# Shaping a nanobody against a bacterial XRE-family transcriptional regulator

Target sequence: MDNINLKFGKKLRQLRTERNMTQEELAEKSGIDYKYLQKLEGQSPSSPTLSTLEKLAVGLDITIIQLLSDIQ

Starting nanobody: QVKLQQSGGGLVQPGGSLRLSCAASESIGIIALLGWYRQAPGNQRELVATILSESITEYADSVKGRFTISRDNAKNTVYLQMNNLEPGDTAVYYCNLLHLGRGGGMKSYWGQGTQVTVSS

A model of the two together, with the target as the first chain:
Amino acid sequence: MDNINLKFGKKLRQLRTERNMTQEELAEKSGIDYKYLQKLEGQSPSSPTLSTLEKLAVGLDITIIQLLSDIQ
Amino acid sequence: QVKLQQSGGGLVQPGGSLRLSCAASESIGIIALLGWYRQAPGNQRELVATILSESITEYADSVKGRFTISRDNAKNTVYLQMNNLEPGDTAVYYCNLLHLGRGGGMKSYWGQGTQVTVSS
Repeated sequence: MDNINLKFGKKLRQLRTERNMTQEELAEKSGIDYKYLQKLEGQSPSSPTLSTLEKLAVGLDITIIQLLSDIQ
Repeated sequence: QVKLQQSGGGLVQPGGSLRLSCAASESIGIIALLGWYRQAPGNQRELVATILSESITEYADSVKGRFTISRDNAKNTVYLQMNNLEPGDTAVYYCNLLHLGRGGGMKSYWGQGTQVTVSS
């Protein structure tokens, strides 16, 4: 059962690993809770808020469009 | 439940222009990422253009300077203006809406696809 939150979590993991970042490093750079980031990339992800998406984009040094585009 | 209805494709000669439209059945809202993707036979689907607002857009390198994405919130419609078309632009084009709902819910919707053929 695919849903958009699982697809976003996969995109987030891809972007993070391409930059050689651990989940802990991304959480620190984004200013978000480490356990929350683990949940976003995990098997039962919550939907991120717009504020969370902005923080993640800053932590990855990308635009919010780059973070959200081609989620499949 | 949003439905996306696409229009505007067809057959065109190289150097020509087409405008694709994608109308949503409901208000798109301000916080929605709209995009155009394309898939040629035998290829993976690729991103063409995305828009969050008139000043926040992204384009594939292969279409920069030739294609323009725009949105009209009053008509709940996103457009792709395609100029100086090349045979390599031949593909089925799909619009996509990624809706960022209140309370953090994300929802993704796809249009039915429209064929663009650039004859050489």

The target is a bacterial transcriptional regulator of the XRE family, or possibly one domain of it. The site combines hydrophobic helix residues, including I4, F8, L50, I65 and L68, with loop residues S47 to T49 and S69 to Q72.

In the starting nanobody, I31 and L33 of CDR1 meet target L50, I65 and L68, while CDR2 gathers around target I65. CDR3 covers target I4, F8, P48 and L68, and framework residues Y37 and W110 reach the target's C-terminal tail. Numbering runs sequentially along each chain, without an antibody scheme.

All structures and binding effects here are computed predictions, not measurements. Each design alters the parent sequence, meaning the best nanobody so far.

## 1. T57Y and M106Y

What do tyrosines at T57 in CDR2 and M106 in CDR3 do? The modelled interaction gets weaker. In the parent, T57 only grazes target I65, but M106 rests against target I4, F8 and P48. A rigid ring may suit that patch less than flexible methionine, though the design has no reliable pose and neither substitution is isolated.

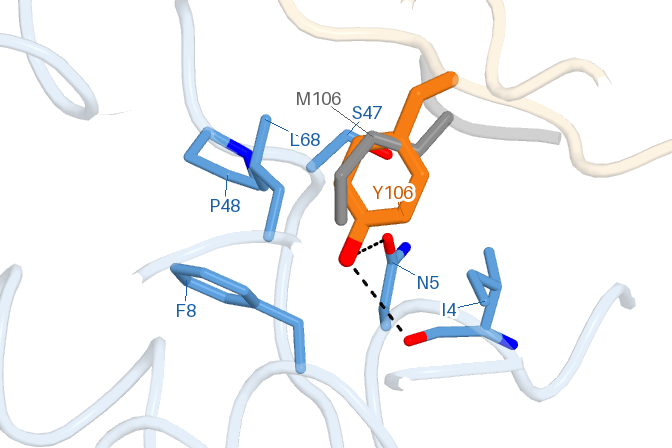
M106Y is shown with the old side chain gray, the new one orange, and target I4, N5, F8, S47, P48 and L68 blue. Here and below, any dashes link polar atoms that lie close in one sampled model; the discussion ignores those that don't recur across predictions.

## 2. L33N

How does L33N in CDR1 fare? It is predicted to destabilize the complex. Leucine lies against target I65 and L68. The new pose is uncertain, but a polar amide is probably a poor partner for those hydrocarbon side chains.

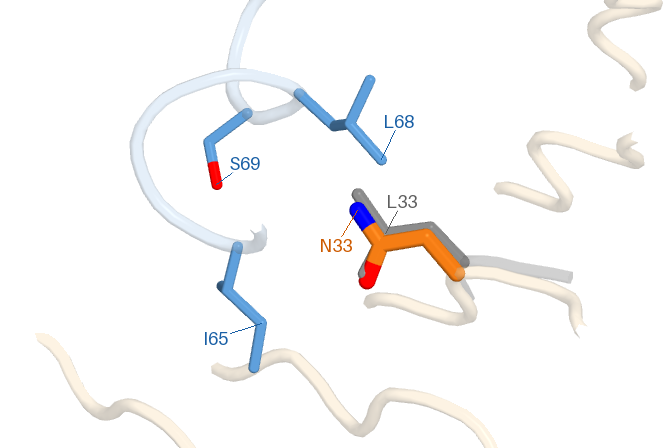
L33N appears beside target I65, L68 and S69.

## 3. L100F

What follows from L100F in CDR3? The score is essentially unchanged, so the parent stays. L100 contacts target L68. Phenylalanine cannot be placed confidently, but may offer a comparable hydrophobic surface.

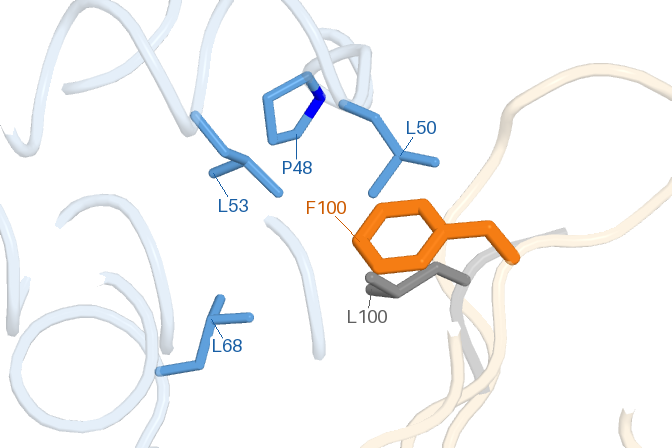
L100F is drawn with target P48, L50, L53 and L68.

## 4. R102K and G104E

Do R102K and G104E in CDR3 shift the prediction? The modelled interaction holds about level, and neither is kept. R102 has no stable partner in the parent, and G104 only brushes target S47, P48 and T49. There may be little to lose here, although the new geometry is unresolved.

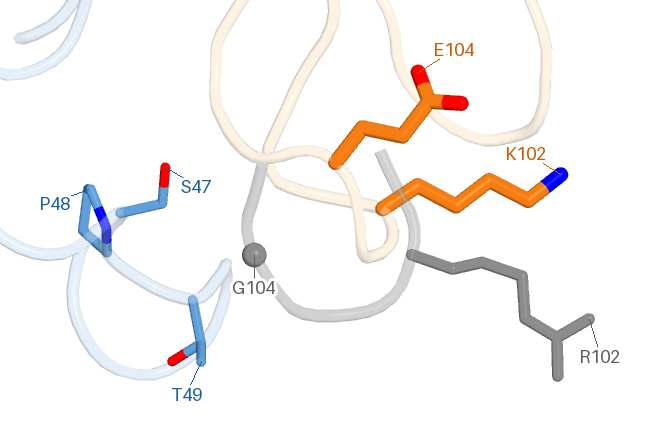
G104E and R102K are laid onto the parent's pose, with target S47, P48 and T49.

## 5. G104N

What about G104N alone? This design roughly ties with the parent, which is retained. Glycine's faint contact with target S47 to T49 gives way to an asparagine with no lasting partner, so the amide seems to add nothing.

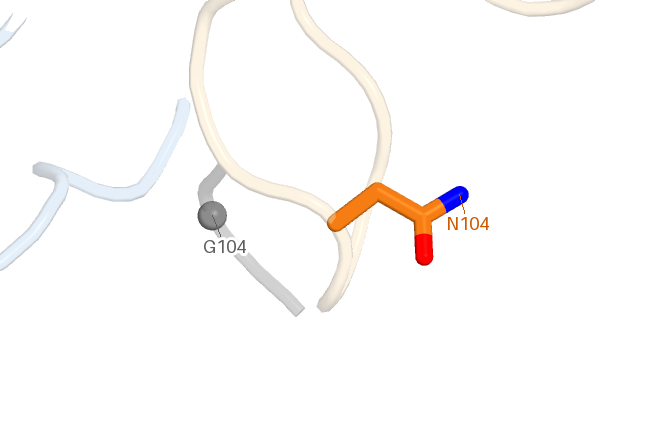
G104N is shown with the old binder laid onto the new pose and no target residue close enough to draw.

## 6. G103T and S108P

How does CDR3 respond to G103T and S108P? The modelled interaction gets stronger, and both enter the parent sequence. T103 lightly touches target T49, where glycine had no steady contact. Position 108 trades packing on target I4 for a glancing contact with Q72.

Binder Y37 and N96 gain hydrogen bonds to target Q72, while binder L98 loses its packing on I4. Both substitutions restrict backbone motion and may reposition the loop, but their contributions cannot be separated.

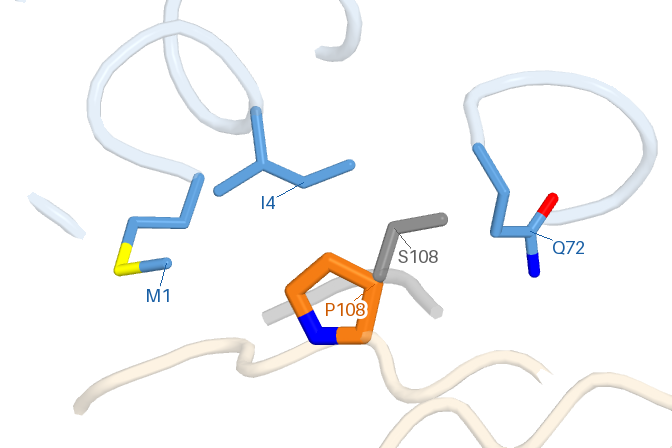
S108P appears with target M1, I4 and Q72.

## 7. I56D

What happens when I56D puts a charge in CDR2? The design is far superior by the score and becomes the parent. Aspartate lies against target I65, as isoleucine did, so the contact changes are elsewhere. Binder Y37, L47 and L52 gain packing on target Q72, D70 and I64, respectively. Y37 loses its hydrogen bonds to the tail, and binder L98 loosens from target L68.

Removing the bulky isoleucine may let the nanobody settle differently, but the contacts do not explain so large a gain.

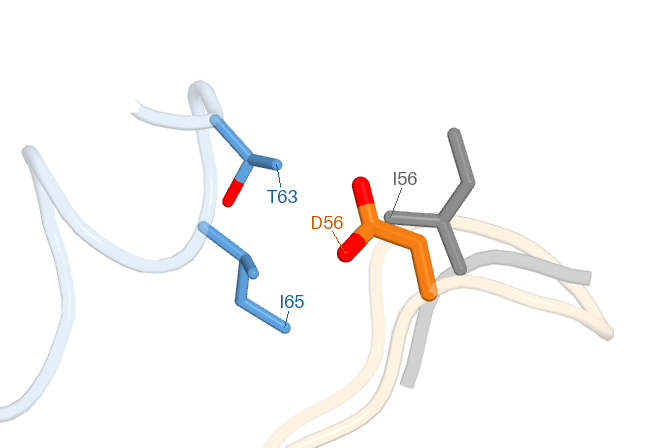
I56D is shown beside target T63 and I65.

## 8. L33P and L98T

Where do L33P in CDR1 and L98T in CDR3 lead? They are predicted to destabilize the complex greatly. The parent's L33 covers target I65 and L68, while L98 skims I4, L68, I71 and Q72. No dependable pose emerges. Both substitutions reduce hydrophobic surface, and proline may also distort the backbone.

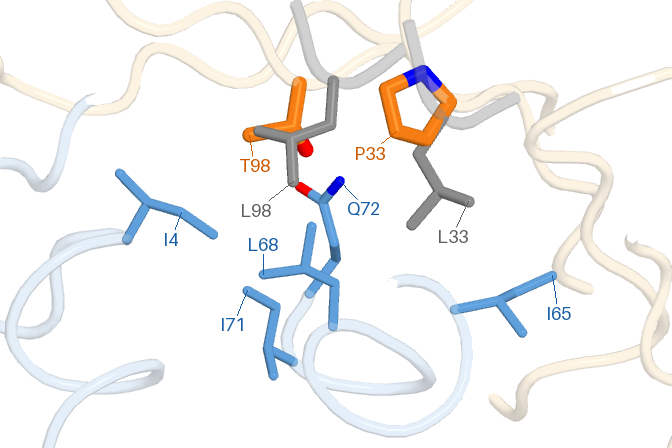
L33P and L98T are laid onto the parent's pose near target I4, I65, L68, I71 and Q72.

## 9. L98Y and G101D

What is the effect of L98Y and G101D in CDR3? The modelled interaction gets much weaker. L98 sits near target I4, L68 and the tail, and G101 shares a backbone hydrogen bond with target L50. Tyrosine could crowd its neighbours, or aspartate could bring charge too near L50. Without a trustworthy pose, both ideas remain conjecture.

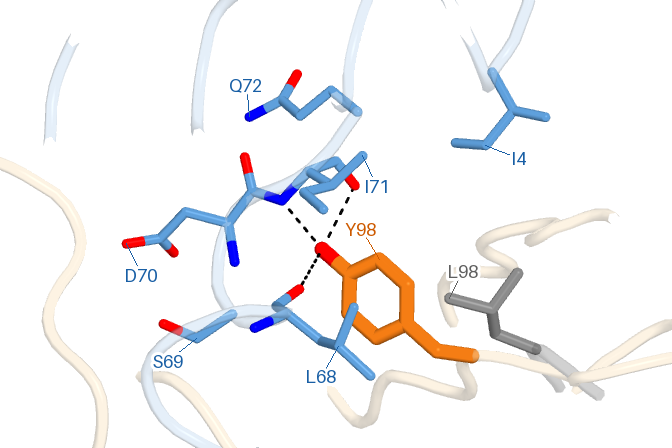
L98Y is drawn with target I4 and L68 through Q72.

## 10. R102K

How does R102K perform alone in this parent? It is inferior by the score. Both side chains barely reach target T49 and L50, but binder P108 loses its packing on target I4. Since the charge is preserved, arginine's length or broader tip may matter in this background, though the local contacts do not show why.

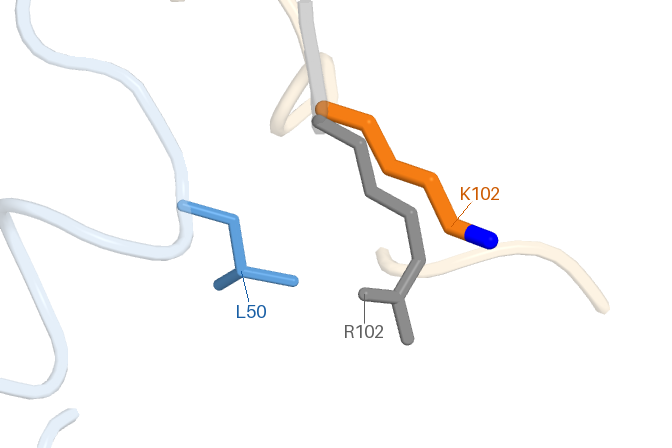
R102K appears next to target L50.

## 11. L52K and T57Q

What comes of L52K and T57Q in CDR2? A large destabilization of the complex is predicted. L52 leans on target I64, whereas T57 hardly meets I65. Putting a charge against I64 is the likelier cost, but the substitutions come together and their pose is uncertain.

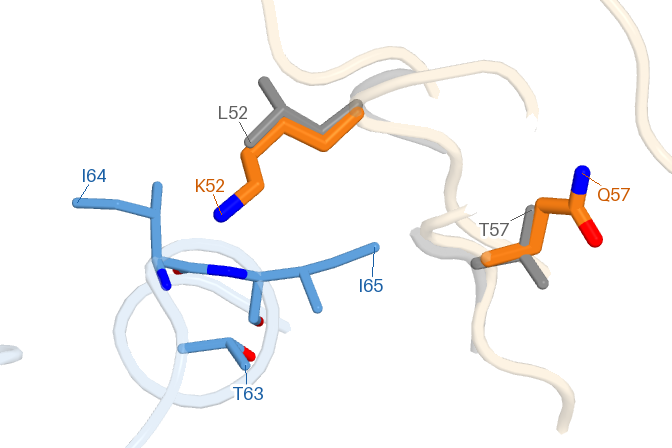
L52K and T57Q are laid onto the parent's pose beside target T63, I64 and I65.

## 12. N96S and G101S

How do N96S and G101S in CDR3 compare with the parent? They are predicted to stabilize the complex, and both are carried forward. S101 keeps the backbone hydrogen bond to target L50, while S96 gives up asparagine's hydrogen bond and packing with target Q72.

Binder Y37 now bonds to the backbone of Q72, the backbone of binder L97 also bonds to Q72, and L98 regains target I4. A smaller residue at 96 may let the tail find better partners.

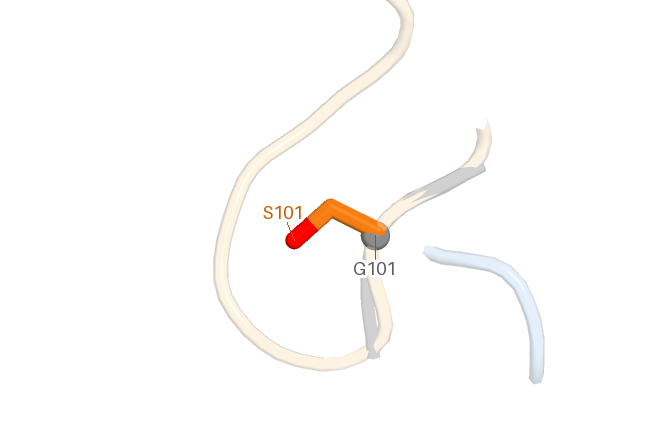
G101S is shown with no target residue near enough to draw.

## 13. M106W and P108V

What do M106W and P108V bring to CDR3? The design is far inferior by the score. M106 contacts target F8, P48, L53 and I71. Tryptophan keeps these, adds I4, S47 and L68, and exchanges a backbone hydrogen bond to S47 for a bond to N5. V108 retains proline's partners, target I4 and Q72.

However, binder Y37 and L97 lose their hydrogen bonds to target Q72, and binder E58 loses one to S69. The large ring may gain local contact at the expense of the wider fit, and losing proline's rigidity could also contribute.

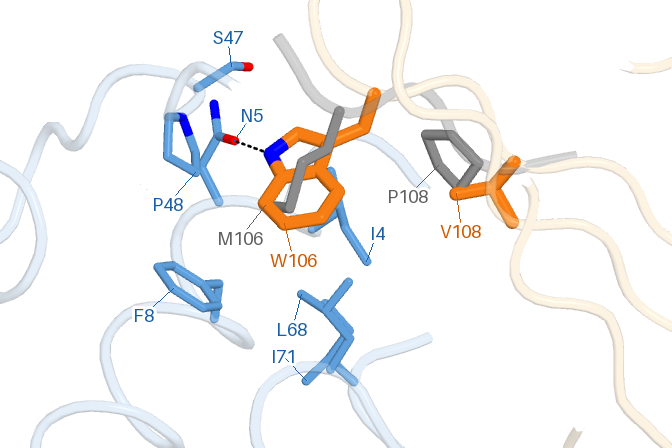
M106W and P108V appear among target I4, N5, F8, S47, P48, L68 and I71.

## 14. I31L and D56A

Do I31L in CDR1 and D56A in CDR2 change matters? Predicted stability stays about the same, as does the parent sequence's place as the best so far. Position 31 still meets target L50, position 56 still meets I65, and binder E58 adds contact with Q66. This suggests that the gain in design 7 owes more to removing isoleucine than to adding charge.

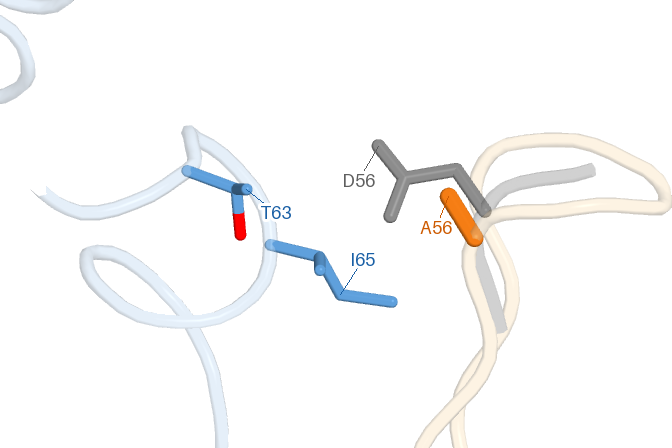
D56A is drawn beside target T63 and I65.

## 15. G105T and Y109F

What results from G105T and Y109F in CDR3? The modelled interaction weakens. F109 preserves the backbone hydrogen bond to target Q72, and position 105 remains marginal near S47. Binder L52 and E58 gain packing and G104 gains a backbone hydrogen bond, but L100 loses target L50 and M106 loses L53 and I71. Those hydrophobic losses may outweigh the gains.

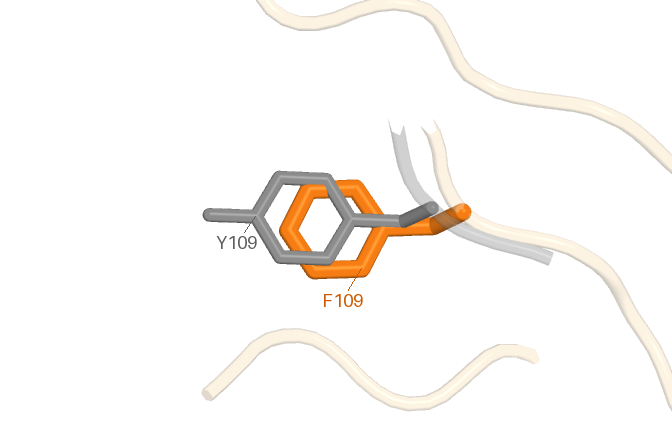
Y109F is shown with no target residue within drawing range.

## 16. G104T and M106I

How do G104T and M106I in CDR3 turn out? The pair is superior by the score and is kept. T104 grazes only target S47, where glycine also brushed P48 and T49. I106 retains target P48 and the backbone hydrogen bond to S47, gains I4, and releases F8, L53 and I71. Binder L98 regains target L68. A compact side chain at 106 may help its neighbours seat, though neither substitution is tested alone.

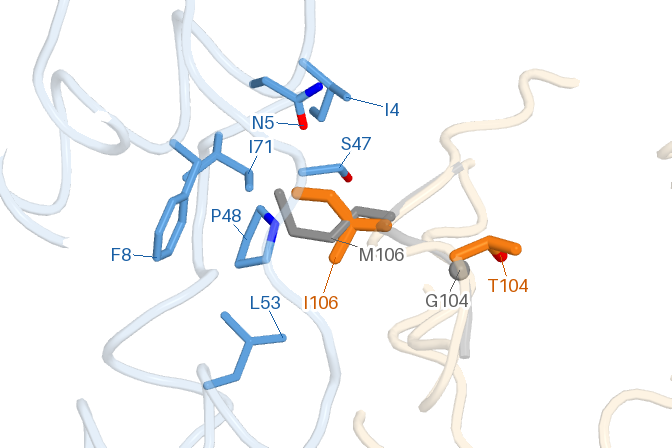
M106I and G104T appear with target I4, N5, F8, S47, P48, L53 and I71.

## What this target wants

Design 16 is the overall best, far superior to the start by the score, and its predicted interface is confident. It carries I56D, N96S, G101S, G103T, G104T, M106I and S108P.

Final nanobody: QVKLQQSGGGLVQPGGSLRLSCAASESIGIIALLGWYRQAPGNQRELVATILSESDTEYADSVKGRFTISRDNAKNTVYLQMNNLEPGDTAVYYCSLLHLSRTTGIKPYWGQGTQVTVSS

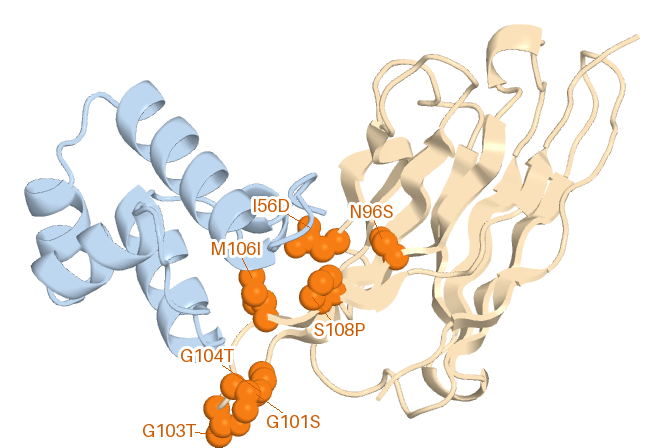
The final complex shows the target in pale blue, the binder in pale orange, and side chains that differ from the start as orange spheres.

The predictions favor medium-sized hydrophobic side chains over the target's nonpolar surface. Binder L33 covers target I65 and L68, L52 meets I64, I31 and L100 meet L50, and L98 and I106 share I4. At position 56, aspartate is favored over isoleucine, and alanine appears tolerated.

Polar contacts surround this core. The binder backbone at 101, 106 and 109 bonds to target L50, S47 and Q72, respectively, while binder Y37 bonds to Q72 and E58 to S69. Arginine is favored at 102, where it forms a salt bridge with target E54 in the final model.

The predictions disfavor asparagine at 33. With less certainty, because the substitutions come in pairs, they also disfavor proline at 33, lysine at 52, threonine or tyrosine at 98, and large aromatic rings at 106. They favor preserving the fit of the whole interface over adding contacts at a single position.